Designing a minibinder for Trichonephila protein CEPU-1

Target sequence: MYCKKMEHALKRQQNFQVPFFAETASNLTVAEGRTATLPCVVENLGNYRLAWIHKDRHNLLTLHDQVITRNPRISIHHNNYRSWWLEIKDVKLEDSGHYMCQINTAPMISQTRHLEVVGNV

Starting binder: MSEREKLLDFMDRLARRLEGADSDLSISIQVSAMQILVDDGVEDPDVEEYQEEIEDALEDFQRTGDDEEAARRTEEAERRFERRRRRRQ

Every structure and outcome here is a computed prediction, with no laboratory measurement of binding behind it.

1. What follows from p.Ile27Met and p.Val31Glu, in binder helix 2, where Ile27 rests on target Ile53 and Val31 on target Leu60? Prediction: the pair greatly destabilizes the complex, and the starting binder remains the parent sequence. The variant cannot be placed reliably, so its contacts are unknown. A charge beside leucine may be costly, but neither mutation is tested alone.

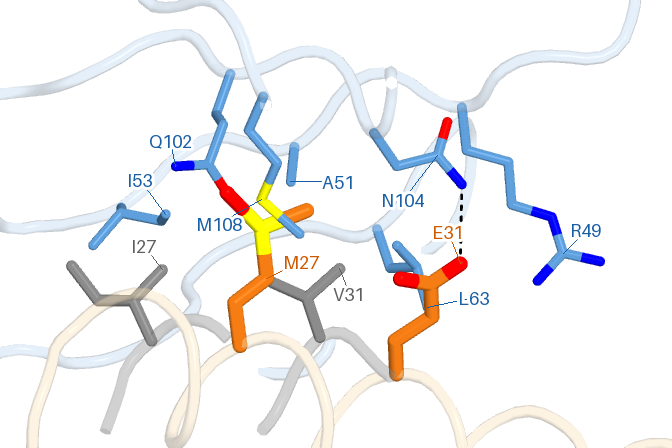
Binder p.Ile27Met and p.Val31Glu near target Ile53, Leu63 and Gln102, with old side chains gray, new ones orange and target residues blue. Each close-up shows one of several predicted models, with close polar atoms joined by dashes; a bond that most other predictions lack is treated as absent in the text.

2. How do p.Leu7Met (helix 1), p.Ser23Ala (helix 2) and p.Asp67Glu (helix 4) fare, when Ser23 grazes target His58 and the others have no lasting contact? Prediction: binding strengthens, and this variant becomes the parent sequence. Ala23 settles against His58, Met7 brushes target Gln66 and Ile68, and Glu67 makes no stable contact. Alanine's methyl group and liking for helices may help, though the credit cannot be divided.

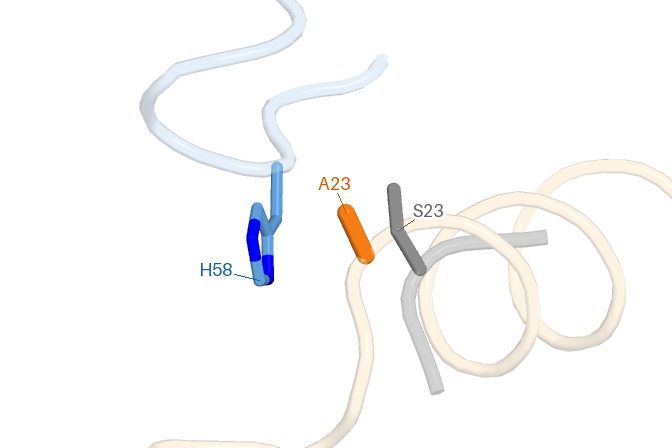
Binder p.Ser23Ala beside target His58.

3. Neither binder Ala15 (helix 1) nor Glu75 (helix 4) holds a steady contact, so what do p.Ala15Lys and p.Glu75Asp do? Prediction: they boost binding greatly, and both enter the parent sequence. Lys15 lies against target Asn59 and hydrogen-bonds to it, while binder Gln35 gains contact with target Arg49. Asp75 has no target partner, making lysine's long polar reach the likelier explanation.

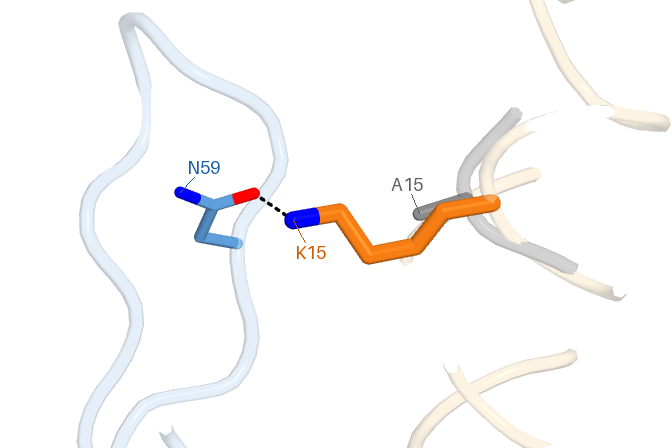
Binder p.Ala15Lys beside target Asn59.

4. Binder Leu8 touches target Ile68 and Arg70, and Met34 touches target Leu60, Leu63 and Ile68. What about p.Leu8Ile with p.Met34Ile? Prediction: the variant binds far worse and is dropped. Both isoleucines keep those partners, but binder Glu5 loses its salt bridge to Arg70, and binder Gln35 trades target Arg49 for Asn104. Branching close to the backbone may spoil the fit.

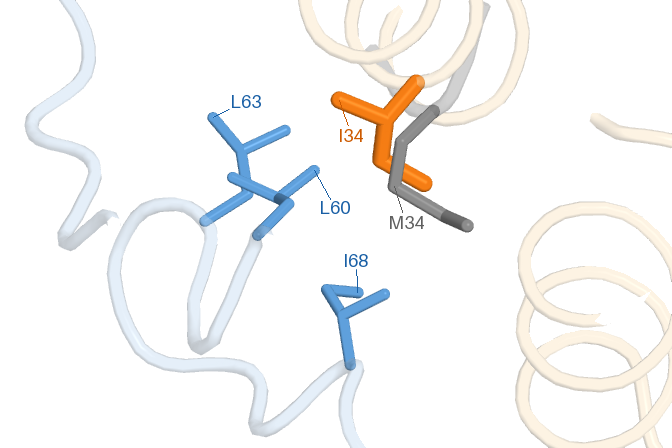
Binder p.Met34Ile with target Leu60, Leu63 and Ile68.

5. What is the effect of p.Gln30Leu in helix 2, where the glutamine hydrogen-bonds to the backbone of target His58? Prediction: binding weakens, so Gln30 stays. Leucine only skims target His58 and Leu60, and contacts gained elsewhere do not compensate. Its side chain cannot hydrogen-bond, which probably leaves that backbone short of a partner.

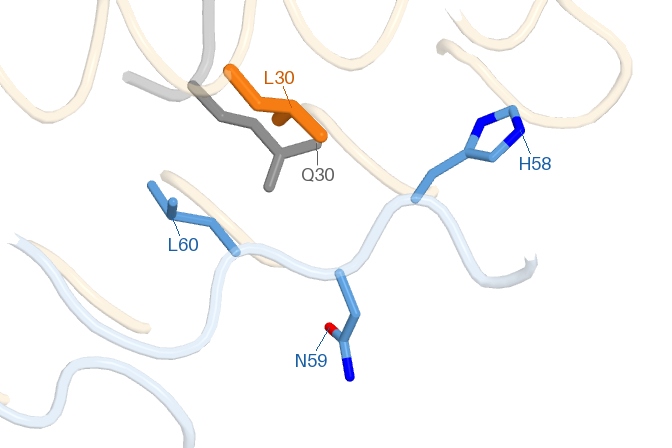
Binder p.Gln30Leu with target His58, Asn59 and Leu60.

6. How do p.Ala23His, p.Val31Ser and p.Asp39Gln work together? In helix 2, Ala23 meets target His58, Val31 grazes target Leu60 and Gln102, and Asp39 forms a salt bridge with target Arg49. Prediction: the variant is far inferior by the score and is discarded. His23 touches target Lys55 and hydrogen-bonds to His58, Ser31 bonds to Gln102, and Gln39 hardly reaches Arg49. Binder Gln30's backbone bond and Glu5's salt bridge both disappear, perhaps outweighing the new bonds.

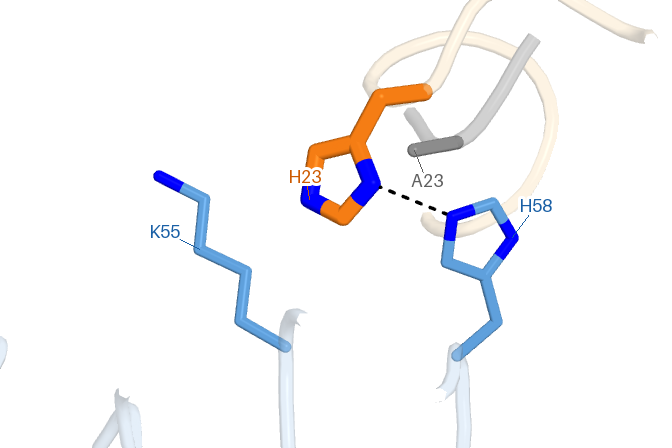
Binder p.Ala23His with target Lys55 and His58.

7. With binder Ile27 against target Ile53 and Asp39 paired with target Arg49, what comes of p.Ile27Phe and p.Asp39Met? Prediction: binding diminishes sharply, and the parent sequence stands. Phe27 touches Ile53 and target His58, Met39 just brushes Arg49, and binder Glu5 loses its salt bridge. The bulky ring may shift the binder, though its effect is not isolated.

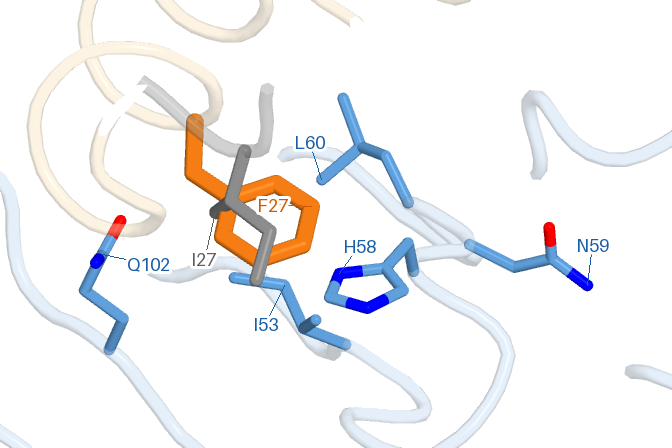
Binder p.Ile27Phe with target Ile53, His58 and Leu60.

8. What happens with p.Glu5Leu, p.Met7Trp and p.Gln35Lys? Binder Glu5 pairs with target Arg70, Met7 now has no lasting partner, and Gln35 lies on target Arg49 and Leu63. Prediction: the complex is destabilized, and none is kept. Trp7 gains target Gln66 and Ile68, but Leu5 and Lys35 make only glancing contacts. Losing a salt bridge and putting a positive charge near Arg49 are both plausible costs.

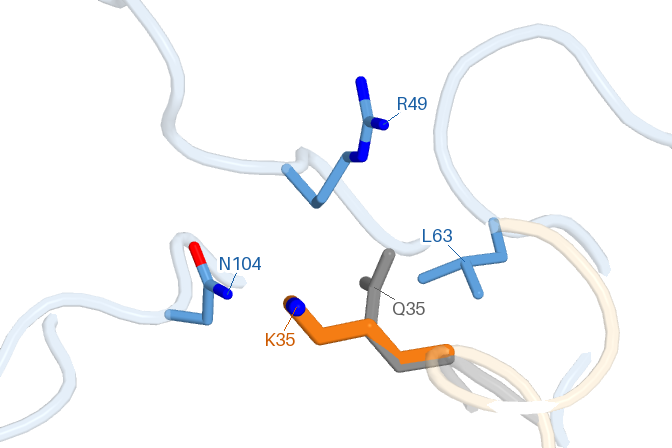
Binder p.Gln35Lys with target Arg49, Leu63 and Asn104.

9. In helix 1, Leu8 touches target Ile68 and Arg70, and Asp12 forms a salt bridge with that arginine. How do p.Leu8Tyr and p.Asp12Glu compare? Prediction: the variant binds worse and is set aside. Both retain their partners, and Glu12 also lies along Arg70, while binder Gln35 loses target Arg49. These contacts do not clearly explain the decline.

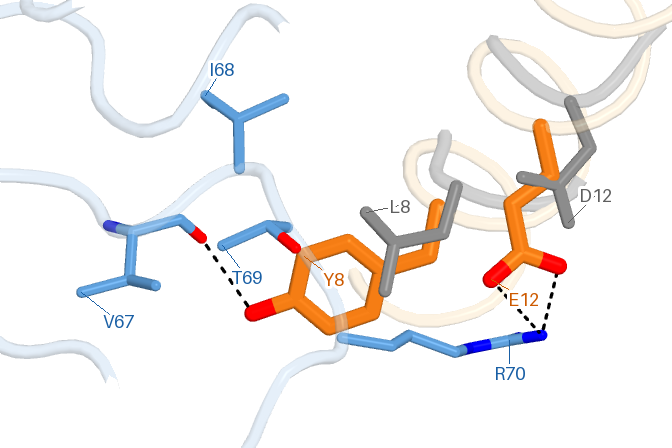
Binder p.Leu8Tyr and p.Asp12Glu beside target residues Val67 to Arg70.

10. What do p.Leu8Phe and p.Met34Leu bring, given that both original residues touch target Ile68, with Leu8 also on Arg70 and Met34 on Leu60 and Leu63? Prediction: binding weakens greatly, leaving the parent sequence unchanged. Those partners persist and binder Ser26 bonds to target His58, but binder Glu5 and Gln35 lose their arginine contacts. Methionine's flexible, unbranched chain may fit in a way leucine cannot.

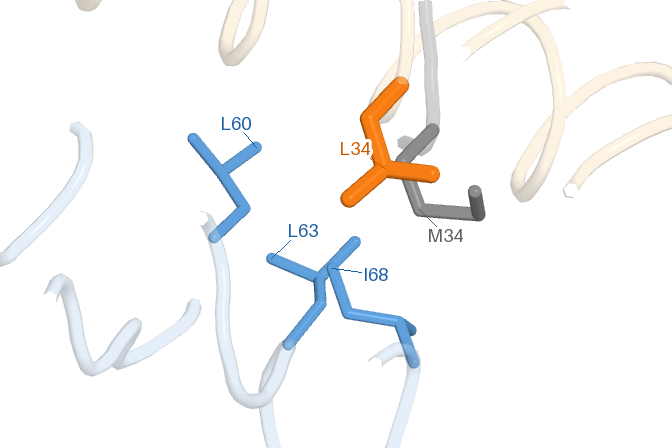
Binder p.Met34Leu with target Leu60, Leu63 and Ile68.

11. What does p.Met34Tyr do alone, at the helix 2 position facing target Leu60, Leu63 and Ile68? Prediction: it strongly destabilizes the complex, so Met34 stays. Tyrosine keeps Leu63 and Ile68 and hydrogen-bonds to target Gln66, but lets go of Leu60. A rigid ring apparently suits this hydrophobic patch poorly, even with an added bond.

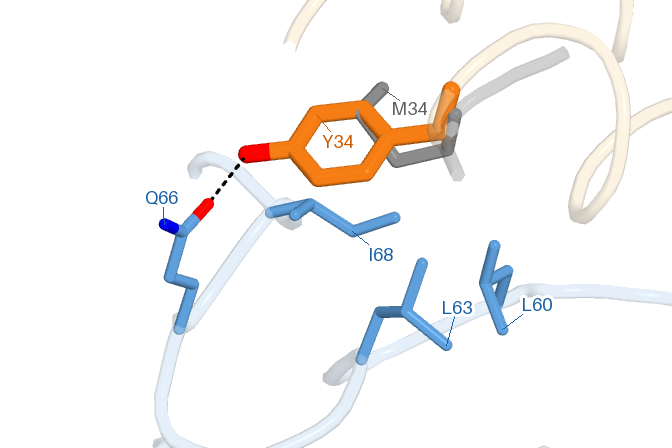
Binder p.Met34Tyr with target Leu60, Leu63, Gln66 and Ile68.

12. Binder Ala23 sits on target His58, and Val31 lightly touches target Leu60 and Gln102. How does the pair p.Ala23Leu and p.Val31Leu perform? Prediction: it is far inferior by the score and is not retained. No dependable binding arrangement emerges. Both side chains grow, so crowding is possible, but there are no contacts to confirm it.

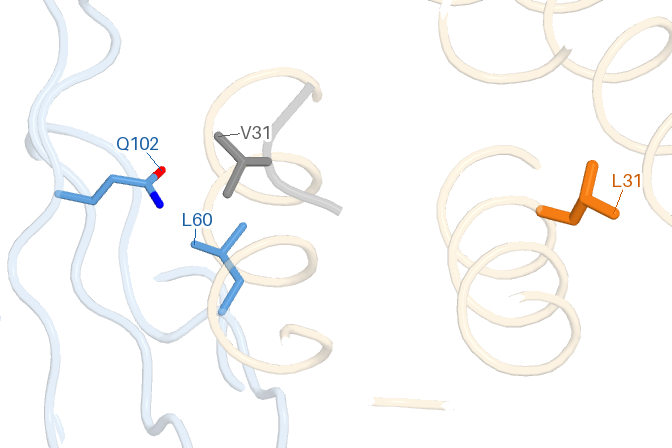
Binder p.Val31Leu near target Leu60 and Gln102, with the variant overlaid on the parent sequence's pose.

13. What results from p.Ser26Asn and p.Val38Ser in helix 2, where Ser26 skims target His58 and Val38 rests on target Leu63? Prediction: binding is about the same, and the parent sequence is kept. Asn26 still only skims His58, while Ser38 hydrogen-bonds to target Gln66. That polar contact may offset the lost hydrophobic one.

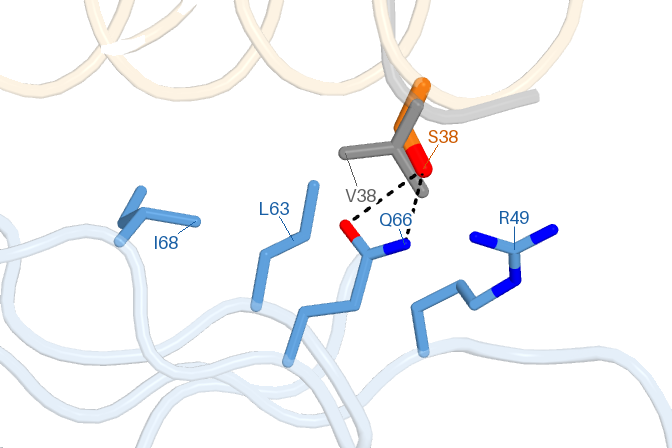
Binder p.Val38Ser with target Arg49, Leu63, Gln66 and Ile68.

14. How does the binder respond to p.Arg4His, p.Glu5Leu and p.Ile27Glu? Arg4 hydrogen-bonds to the backbone of target Val67, Glu5 pairs with target Arg70, and Ile27 touches target Ile53. Prediction: binding diminishes greatly, and the variant is dropped. Its position on the target is uncertain. Disturbing three contacts at once may be too much, and no single cause can be assigned.

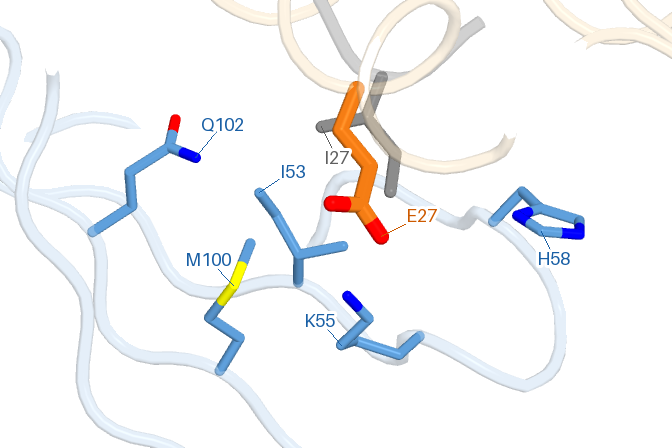
Binder p.Ile27Glu with target Ile53, Lys55 and His58.

15. Met11, in binder helix 1, makes only faint contact with target Leu60. What does p.Met11His change? Prediction: it stabilizes the complex and joins the parent sequence. His11 lies against target Leu60 and Ile68, while binder Met7 gains Ile68 and Gln30 gains Leu60. The compact ring probably fills space between the two target residues and helps seat its neighbors.

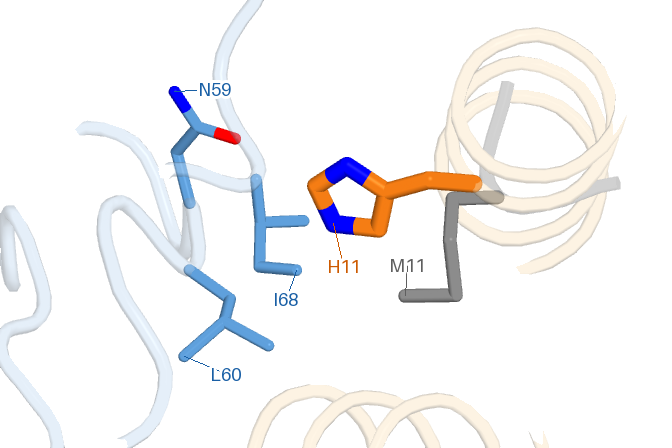
Binder p.Met11His with target Asn59, Leu60 and Ile68.

16. What does p.Asp39Gln do by itself, at the salt bridge between binder Asp39 and target Arg49? Prediction: binding is essentially unchanged, and Asp39 is retained. Gln39 has no lasting target contact, so the bridge seems to contribute little here, perhaps because water competes for the charges. This points toward the other mutations in variants 6 and 7, although those had a different parent sequence.

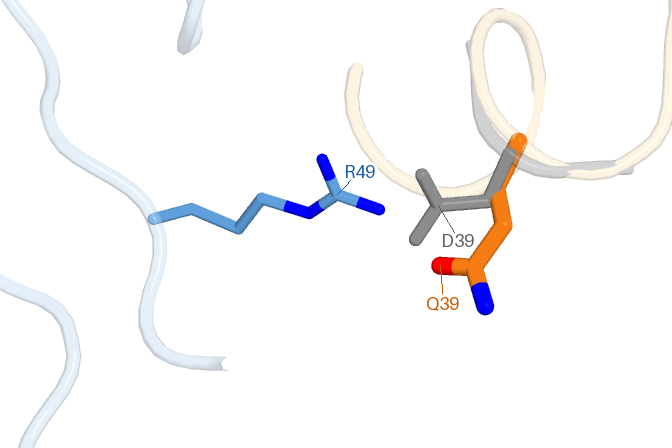
Binder p.Asp39Gln beside target Arg49.

17. What about p.Leu8Phe with p.Asp39Glu, replacing the binder's leucine on target Ile68 and Arg70 and its aspartate paired with target Arg49? Prediction: the variant is roughly level by the score and is not adopted. Phe8 keeps both partners and adds target Thr69, while Glu39 scarcely reaches Arg49. Phenylalanine seems tolerable here, which casts suspicion on p.Met34Leu in variant 10.

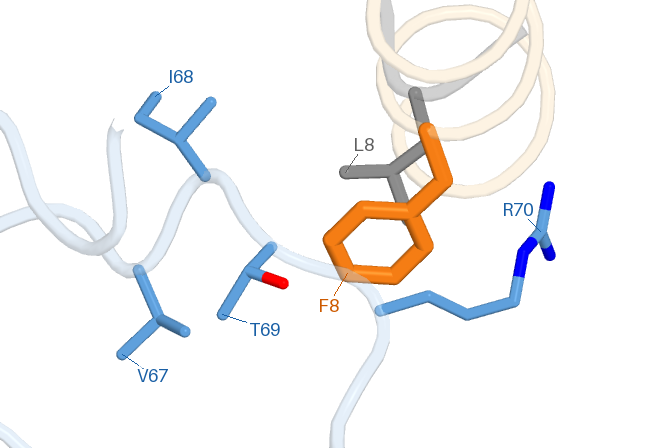
Binder p.Leu8Phe beside target residues Val67 to Arg70.

18. How do p.Leu8Gln and p.Ala21Asn fare, with Leu8 on target Ile68 and Arg70, and Ala21, in a binder loop, grazing target His58? Prediction: the variant binds worse, and the parent sequence stands. Gln8 still touches Arg70 and hydrogen-bonds to the backbone of target Ile68 and Thr69. However, Gln8 and binder Met7 no longer lie against Ile68, and Asn21 has no steady partner. The new bonds may not repay the lost hydrophobic contact.

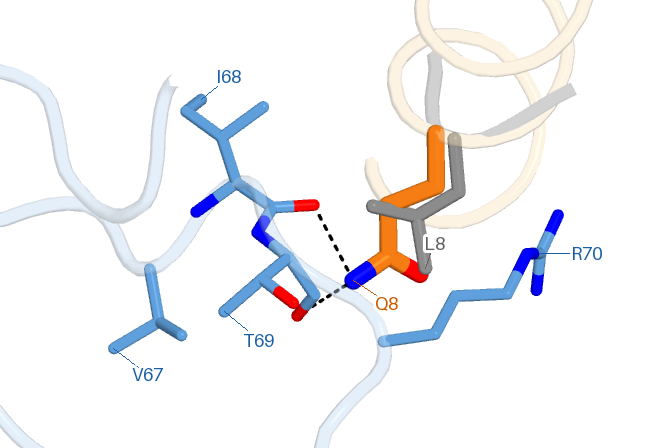
Binder p.Leu8Gln beside target residues Val67 to Arg70.

The best design overall is variant 15, which carries p.Leu7Met, p.Met11His, p.Ala15Lys, p.Ser23Ala, p.Asp67Glu and p.Glu75Asp. It is predicted to bind far better than the starting binder, with a confidently modelled interface.

Final binder: MSEREKMLDFHDRLKRRLEGADADLSISIQVSAMQILVDDGVEDPDVEEYQEEIEDALEDFQRTGDEEEAARRTDEAERRFERRRRRRQ

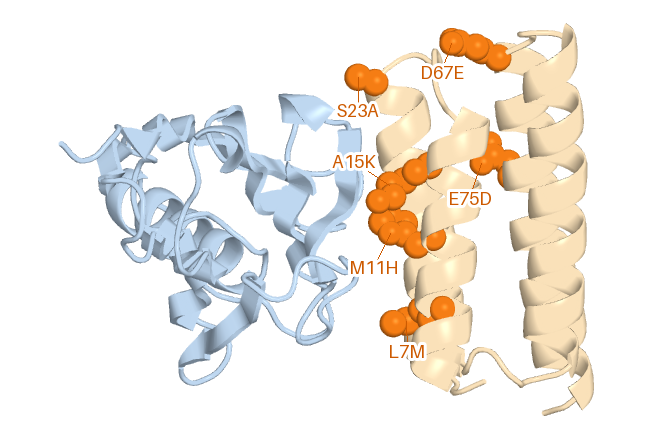
The whole final complex, with the target pale blue, the binder pale orange and side chains that differ from the start as orange spheres.

The predictions favor a binder that fits closely over target Leu60, Leu63 and Ile68, using flexible Met34, a histidine ring at position 11 and a hydrophobic residue such as leucine at position 8, with Met7 alongside. Polar contacts surround this patch: binder Gln30 bonds to the backbone of target His58 and Leu60, Lys15 to target Asn59, and Arg4 to the backbone of target Val67. Acidic binder residues 5, 9 and 12 pair with target Arg70, and neutral Gln35 lies on target Arg49 and Leu63. Binder positions 26, 38 and 39 appear more forgiving.

The predictions also favor keeping a small Ala23 against target His58, Ile27 against target Ile53, and Val31, although these positions were only changed alongside others. They argue against replacing Met34 with a branched or aromatic residue, removing Gln30's backbone hydrogen bond, or giving up the hydrophobic fit on target Leu60 and Ile68 for extra hydrogen bonds.